# Fitting a helical minibinder to a clostridial CxxC protein

How can a helical binder cover a surface that is partly nonpolar and partly charged? On the CxxC motif-containing protein from Clostridium, the site combines threonine-rich strands with hydrophobic side chains, arginines and lysines. A partner must displace water there while leaving the polar groups satisfied.

Target sequence: MIDKLICTVCPTACKISITENKEGNYQVAGNRCEKGKNYAIQEIENPVRIFTTTINIKGGNIKRLPVRSKEPVSKSIVTDLVKPVKEIEINAPVKKGDIIIENILGLGIDIVASRSVNIDDNY

Starting binder, 70 residues in three helices: MSKEDREFIETMFDLFEEQRRKALFKSKIKLMKIVKDFRKEVKQMIKNGKSEVEIQNRFDEQADIVNALL

A model of the two together, with the target as the first chain:
């Protein structure tokens, strides 16, 4: 099995190739450092991604609040987060970085506001 | 278009770019094109006078597309 990825550890953005040998071990090529090799192995075994979406916010000067996972989350759960996050409705004001959902689905993952939203003067 | 609407748009594109940087190589290429095409779509929506709510709802839809491609 062959996979290719771009290392995100540093700005070099090494193009990394990963193959699985007959013994089930991964062989990594194209990395310039050990961190790139470790990144590649993690990417194959347990890829992580940033989750983002928008949620309803009441009384704000915008109607949808951009939110994100505070930390990268497992790729396998990214789409599972959409429904529980989008069911949340909150009230302005909020500040960037505020925890909107603590420990979502019991996974140890916080969802935070990606920008501040002030109260709408006309609300 | 208000300052708040511009900041919303900027925030969402910054988030999409961060998601793209974390993606696998094949997904990065596809995400780059999708985000680039969506920038054009957003510019056209603004030119056509789409409301802030329409634009924000479209970003919510786009976030679903991006999440599915990560």

All structures and outcomes here are computed predictions, with no binding measurements behind them. Each variant is compared with the template, the best design so far. Mutations are always in the binder, and target residues are identified as such.

## F8L+L24M+L70Q

F8 in helix 1 rests against target T54, R64 and P66. In the loops, L24 meets target E43, and L70 contacts target R49 and K75. The combination is predicted to be severely damaging. The model cannot place this variant reliably, so its contacts cannot tell us which mutation is responsible.

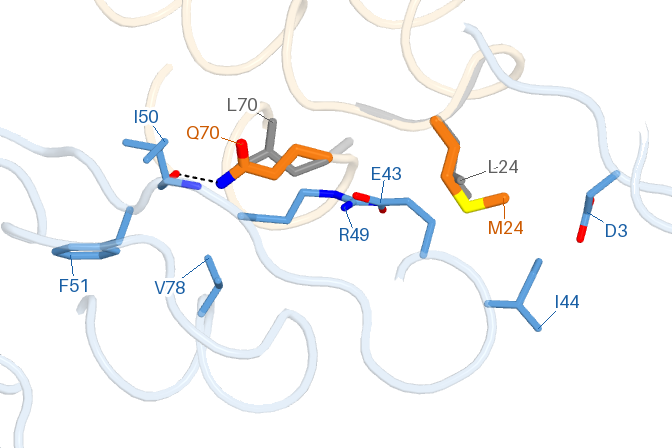
L24M and L70Q near target E43, R49 and V78, with old side chains gray, new ones orange and target residues blue. Throughout, dashed lines are the polar contacts of just the one model drawn; the text counts only contacts that most of the models share.

## F16D+F25V+K28A

F16 in helix 1 covers target T52. In helix 2, F25 lies on target K4, L5 and I6, and K28 grazes that same I6. Predicted affinity is far lower, and no dependable binding geometry emerges. Burying aspartate in place of phenylalanine is a plausible cost, although it is not tested alone.

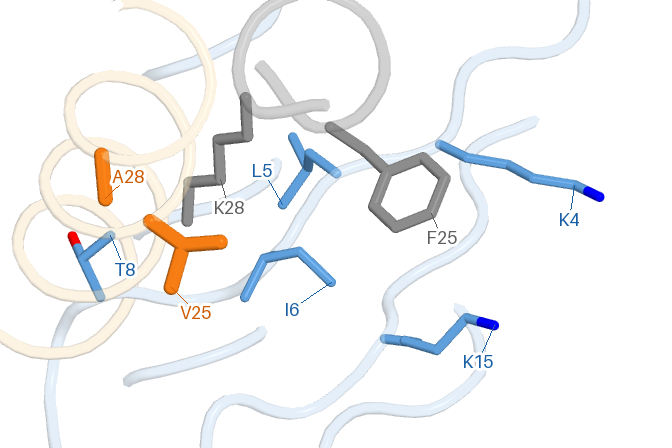
F25V and K28A near target K4, L5 and I6, with the variant laid onto the template's pose.

## E4Q+F16Y+D60N

E4 in helix 1 contacts target N61 and R115, and F16 touches target T52. D60 in helix 3 hydrogen-bonds to target T53 and T54 and forms salt bridges with target R64 and K86. These mutations are expected to reduce affinity. Q4 retains only target N61, Y16 loses steady contact, and N60 makes hydrogen bonds but no salt bridges. Any of these losses could contribute.

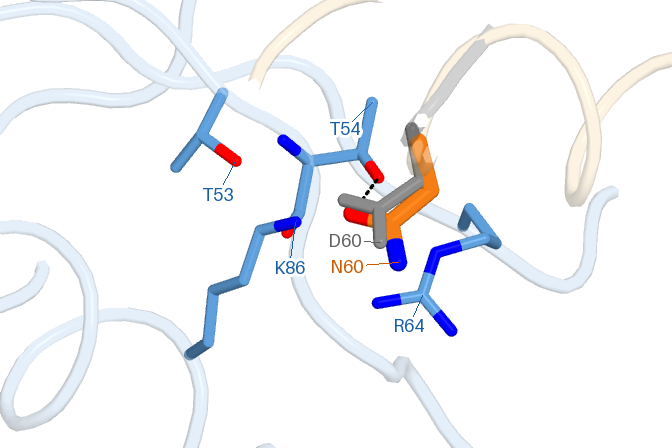
D60N beside target T53, T54, R64 and K86.

## F25K

The F25 ring lies against target K4, L5 and I6. Lysine is predicted to be neutral, and the template is unchanged. K25 makes no lasting target contact, which suggests that the ring's packing contributes little.

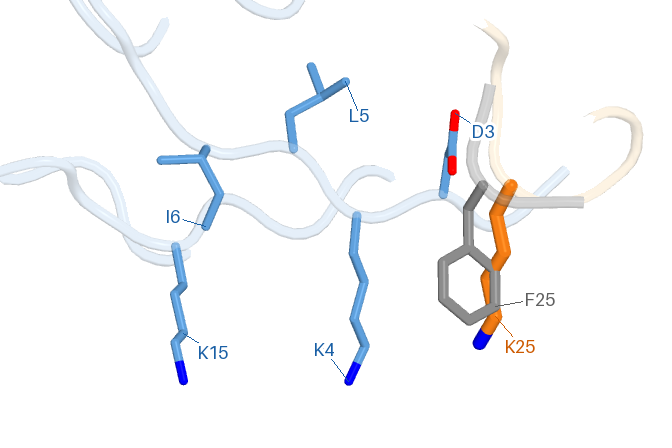
F25K near target K4, L5 and I6.

## E4W+K22L+N67Y

In helix 1, E4 contacts target N61 and R115, and K22 has a backbone hydrogen bond with target R49. N67 in helix 3 fits against target F51 and V78 and hydrogen-bonds to the backbone of target T52. By the model, this variant is much less likely to bind. Its placement is uncertain, but one possibility is that tyrosine is too large for the asparagine's niche.

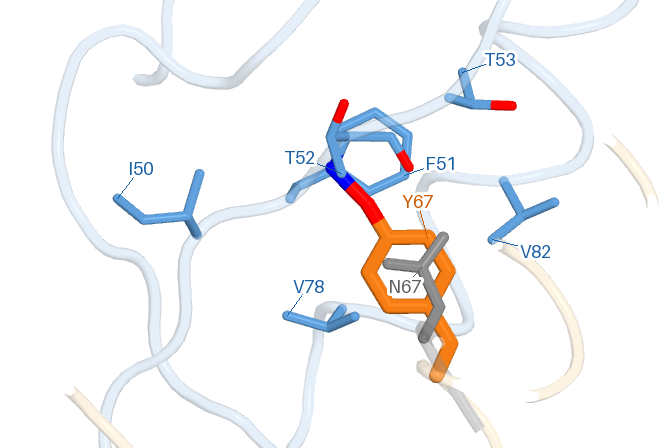
N67Y among target F51, T52 and V78.

## M32K

M32 in helix 2 has no persistent contact with the target. Lysine is predicted to be beneficial, and M32K enters the template. K32 also stays clear of the target, so contacts do not explain the gain. Lysine may simply suit the binder's own surface better.

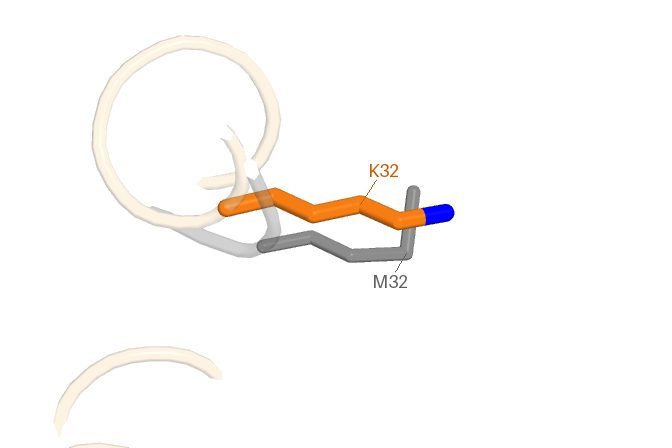
M32K, with no target residue close enough to be drawn.

## E4Q+L24E+D60S

E4 contacts target N61 and R115, L24 skims target D3, E43 and R49, and D60 bonds to target T53, T54, R64 and K86. Predicted affinity is about the same, so the template stays. Q4 keeps target N61. E24 pairs with target K75 but approaches the like charge of target E43, while S60 hydrogen-bonds to target T54 and K86. The salt bridges of D60 may be dispensable, or their loss may be offset.

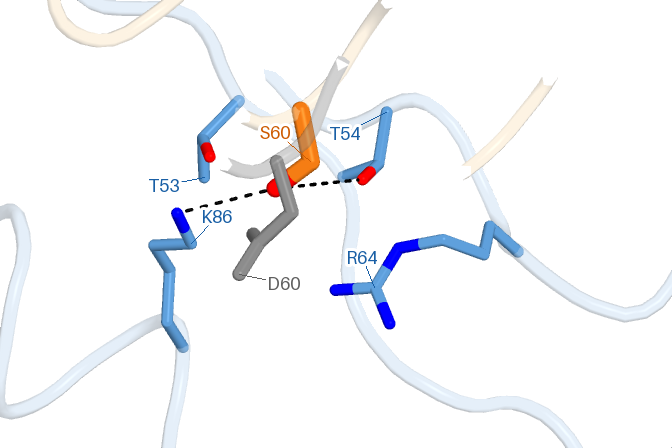
D60S beside target T53, T54, R64 and K86.

## D5V+L24G+V35I

D5 in helix 1 brushes target I62, L24 lightly touches target D3, E43 and R49, and V35 in helix 2 has no steady target partner. The set is predicted to be advantageous, and all three mutations join M32K in the template.

The new residues still make little or no target contact. Elsewhere, F25 and D60 gain contacts with target I6 and K86, respectively, while E18 and K22 lose theirs with target I50 and R49. Glycine might ease the turn between helices, or isoleucine improve internal packing, but no single mutation can be credited.

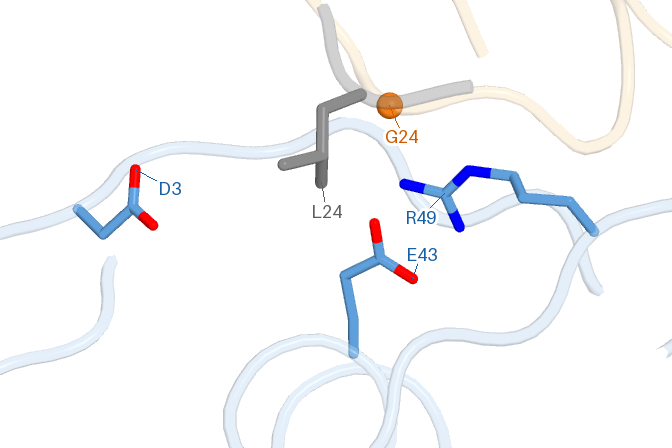
L24G near target D3, E43 and R49.

## Q56I+N67W+A68Q

Along helix 3, Q56 hydrogen-bonds to the target backbone at K63 and R64, N67 does so at target T52, and A68 grazes target T79. The changes are predicted to be strongly deleterious. I56 leans on target I62 and R64, W67 spreads over target F51, V78, T79 and V82, and Q68 finds no stable partner. The hydrogen bonds are gone, and nonpolar contact probably cannot repay leaving the target backbone unsatisfied.

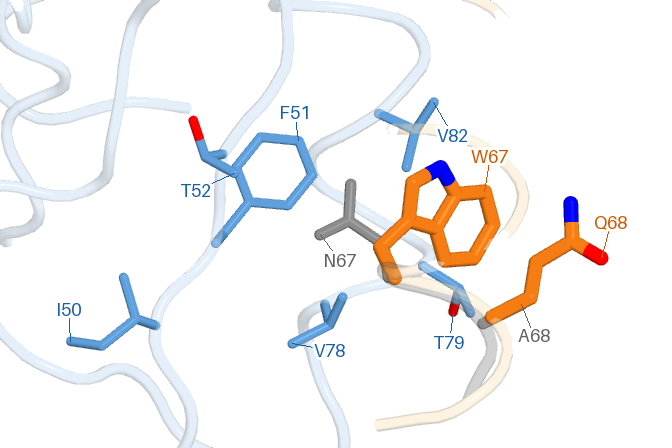
N67W and A68Q near target F51, T52, V78 and T79.

## E4T+F8S+F25I

E4 touches target N61, F8 nestles among target T54, I62, R64 and P66, and F25 meets target L5 and I6. Predicted affinity is lower. T4 and I25 still pack against the target, whereas S8 hardly reaches it. Because F25K is predicted to be neutral, losing the F8 ring is the likeliest cause.

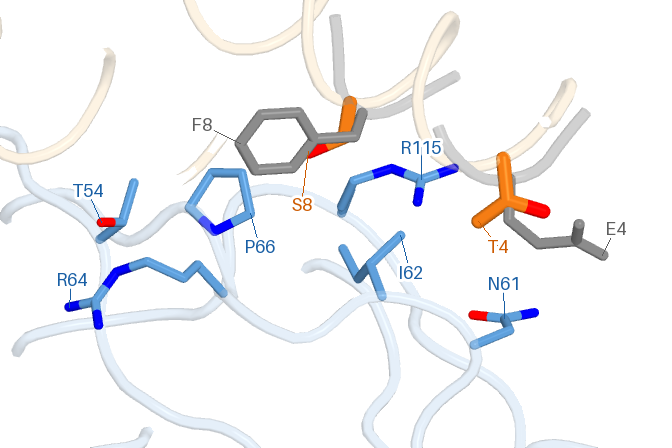
F8S and E4T near target T54, N61, I62, R64 and P66.

## V5I+F8R+D64P

V5 brushes target I62, F8 covers the patch around target P66, and D64 in helix 3 forms a salt bridge with target K86. The mutations are expected to reduce affinity sharply. No reliable complex is modelled. Arginine could be repelled by target R64 and R115, and proline could disrupt helix 3.

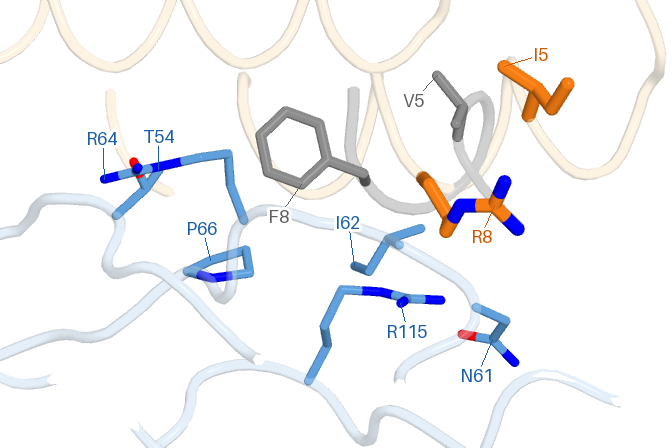
F8R and V5I near target I62, R64, P66 and R115, with the variant laid onto the template's pose.

## N57D

N57 in helix 3 only just reaches target R64. Aspartate is predicted to be tolerated, without benefit, and is not kept. D57 forms salt bridges with target K63 and R64, but their attraction may do little more than repay the cost of shedding water.

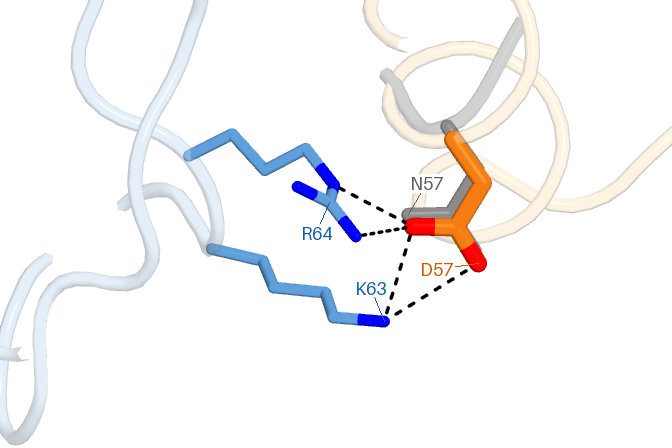
N57D beside target K63 and R64.

## L70V

The terminal L70 rests on target R49 and shares a backbone hydrogen bond with it. Valine leaves predicted affinity essentially unchanged, and the template stands. V70 preserves both interactions and adds target V78, so a smaller hydrophobic residue appears sufficient.

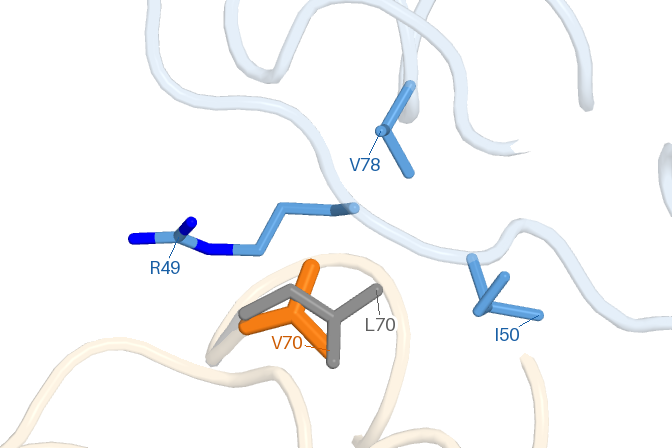
L70V near target R49, I50 and V78.

## T11D+E54M+N57E

T11 in helix 1 touches target P66, S114 and R115. In helix 3, E54 lacks a steady target contact and N57 grazes target R64. The variant is about as likely to bind, by the model, and is set aside. D11 trades its packing for a salt bridge with target R115, and L15 loses target R68, changes that may cancel. M54 and E57 add no contacts.

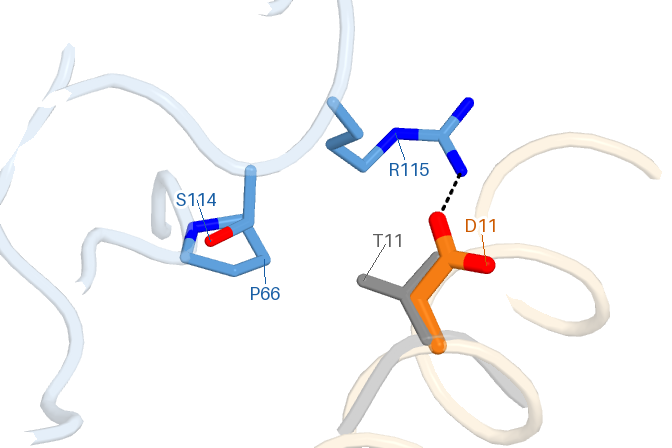
T11D beside target P66, S114 and R115.

## K22R+Q44K+N57D

K22 lies against target I50, Q44 in helix 2 has no regular target partner, and N57 skims target R64. Together these are predicted to be neutral, and none is carried forward. R22 adds a backbone hydrogen bond with target R49, and D57 pairs with target R64. F25 and D60 give up some contacts, perhaps balancing the gains.

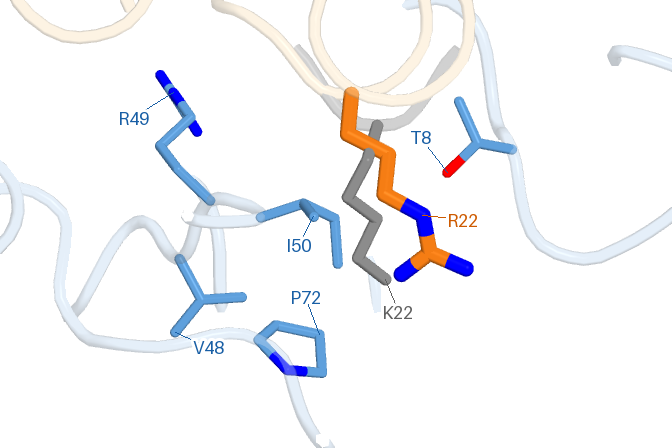
K22R near target V48, R49 and I50.

## E18F+N57R+L70E

E18 in helix 1 forms a salt bridge with target R68, N57 sits near target R64, and L70 holds target R49. This set is predicted to be damaging. F18 contacts target I50 and R68 without the charge pairing, R57 has no steady contact, and E70 only brushes target R49 and K75. The lost salt bridge, the loosened terminus or an arginine near basic target residues could each matter.

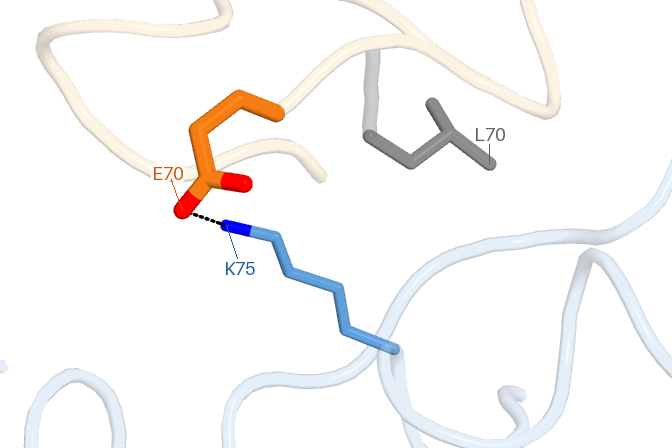
L70E near target K75, with the old binder laid onto the new pose.

## F25L

F25 contacts target L5 and I6. Leucine is expected neither to enhance nor to reduce affinity, and is not adopted. L25 makes only glancing contact with target K4 and I6, again suggesting that this position contributes little.

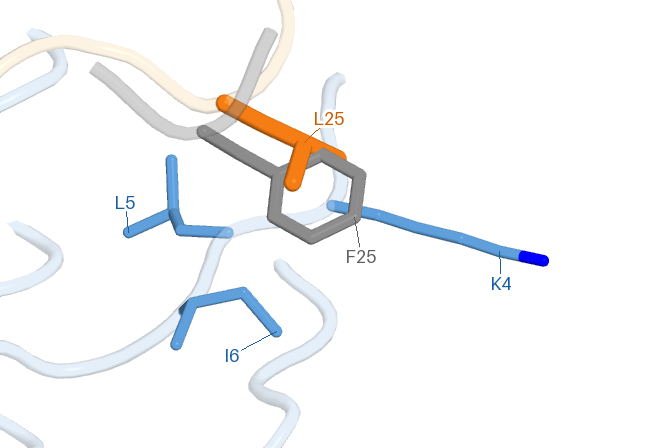
F25L near target K4, L5 and I6.

## M32K+D5V+L24G+V35I

The best design overall carries these four mutations and, by the model, is far more likely to bind than the start.

Final sequence: MSKEVREFIETMFDLFEEQRRKAGFKSKIKLKKIIKDFRKEVKQMIKNGKSEVEIQNRFDEQADIVNALL

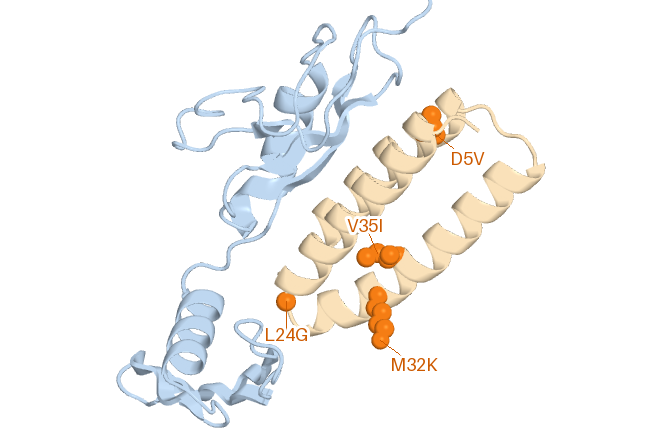
The final complex, with the target pale blue, the binder pale orange and side chains that differ from the start as orange spheres.

## What this target wants from a binder

Helices 1 and 3 carry the modelled interface. On helix 1, the predictions favor hydrophobic cover for the target's strands: F8 and M12 over target T54 and P66, and L15 and F16 over target T52. Alongside, the acidic E7 and E18 pair with target R115 and R68.

They also favor amide side chains that satisfy the target backbone, with Q19 reaching target I50, Q56 target K63 and R64, and N67 target T52. D60 and D64 pair with target K86, though serine at position 60 is tolerated in one combination. Leucine or valine suits position 70.

The predictions argue against small or charged residues at position 8, more polar ones at 16 and 70, and bulky aromatics at 67, although all of this evidence comes from combined mutations. Position 25 is permissive, and extra salt bridges from position 57 bring no predicted gain. The favored route preserves the central contacts and adjusts the surrounding scaffold, where residues with little direct target contact can still raise predicted affinity.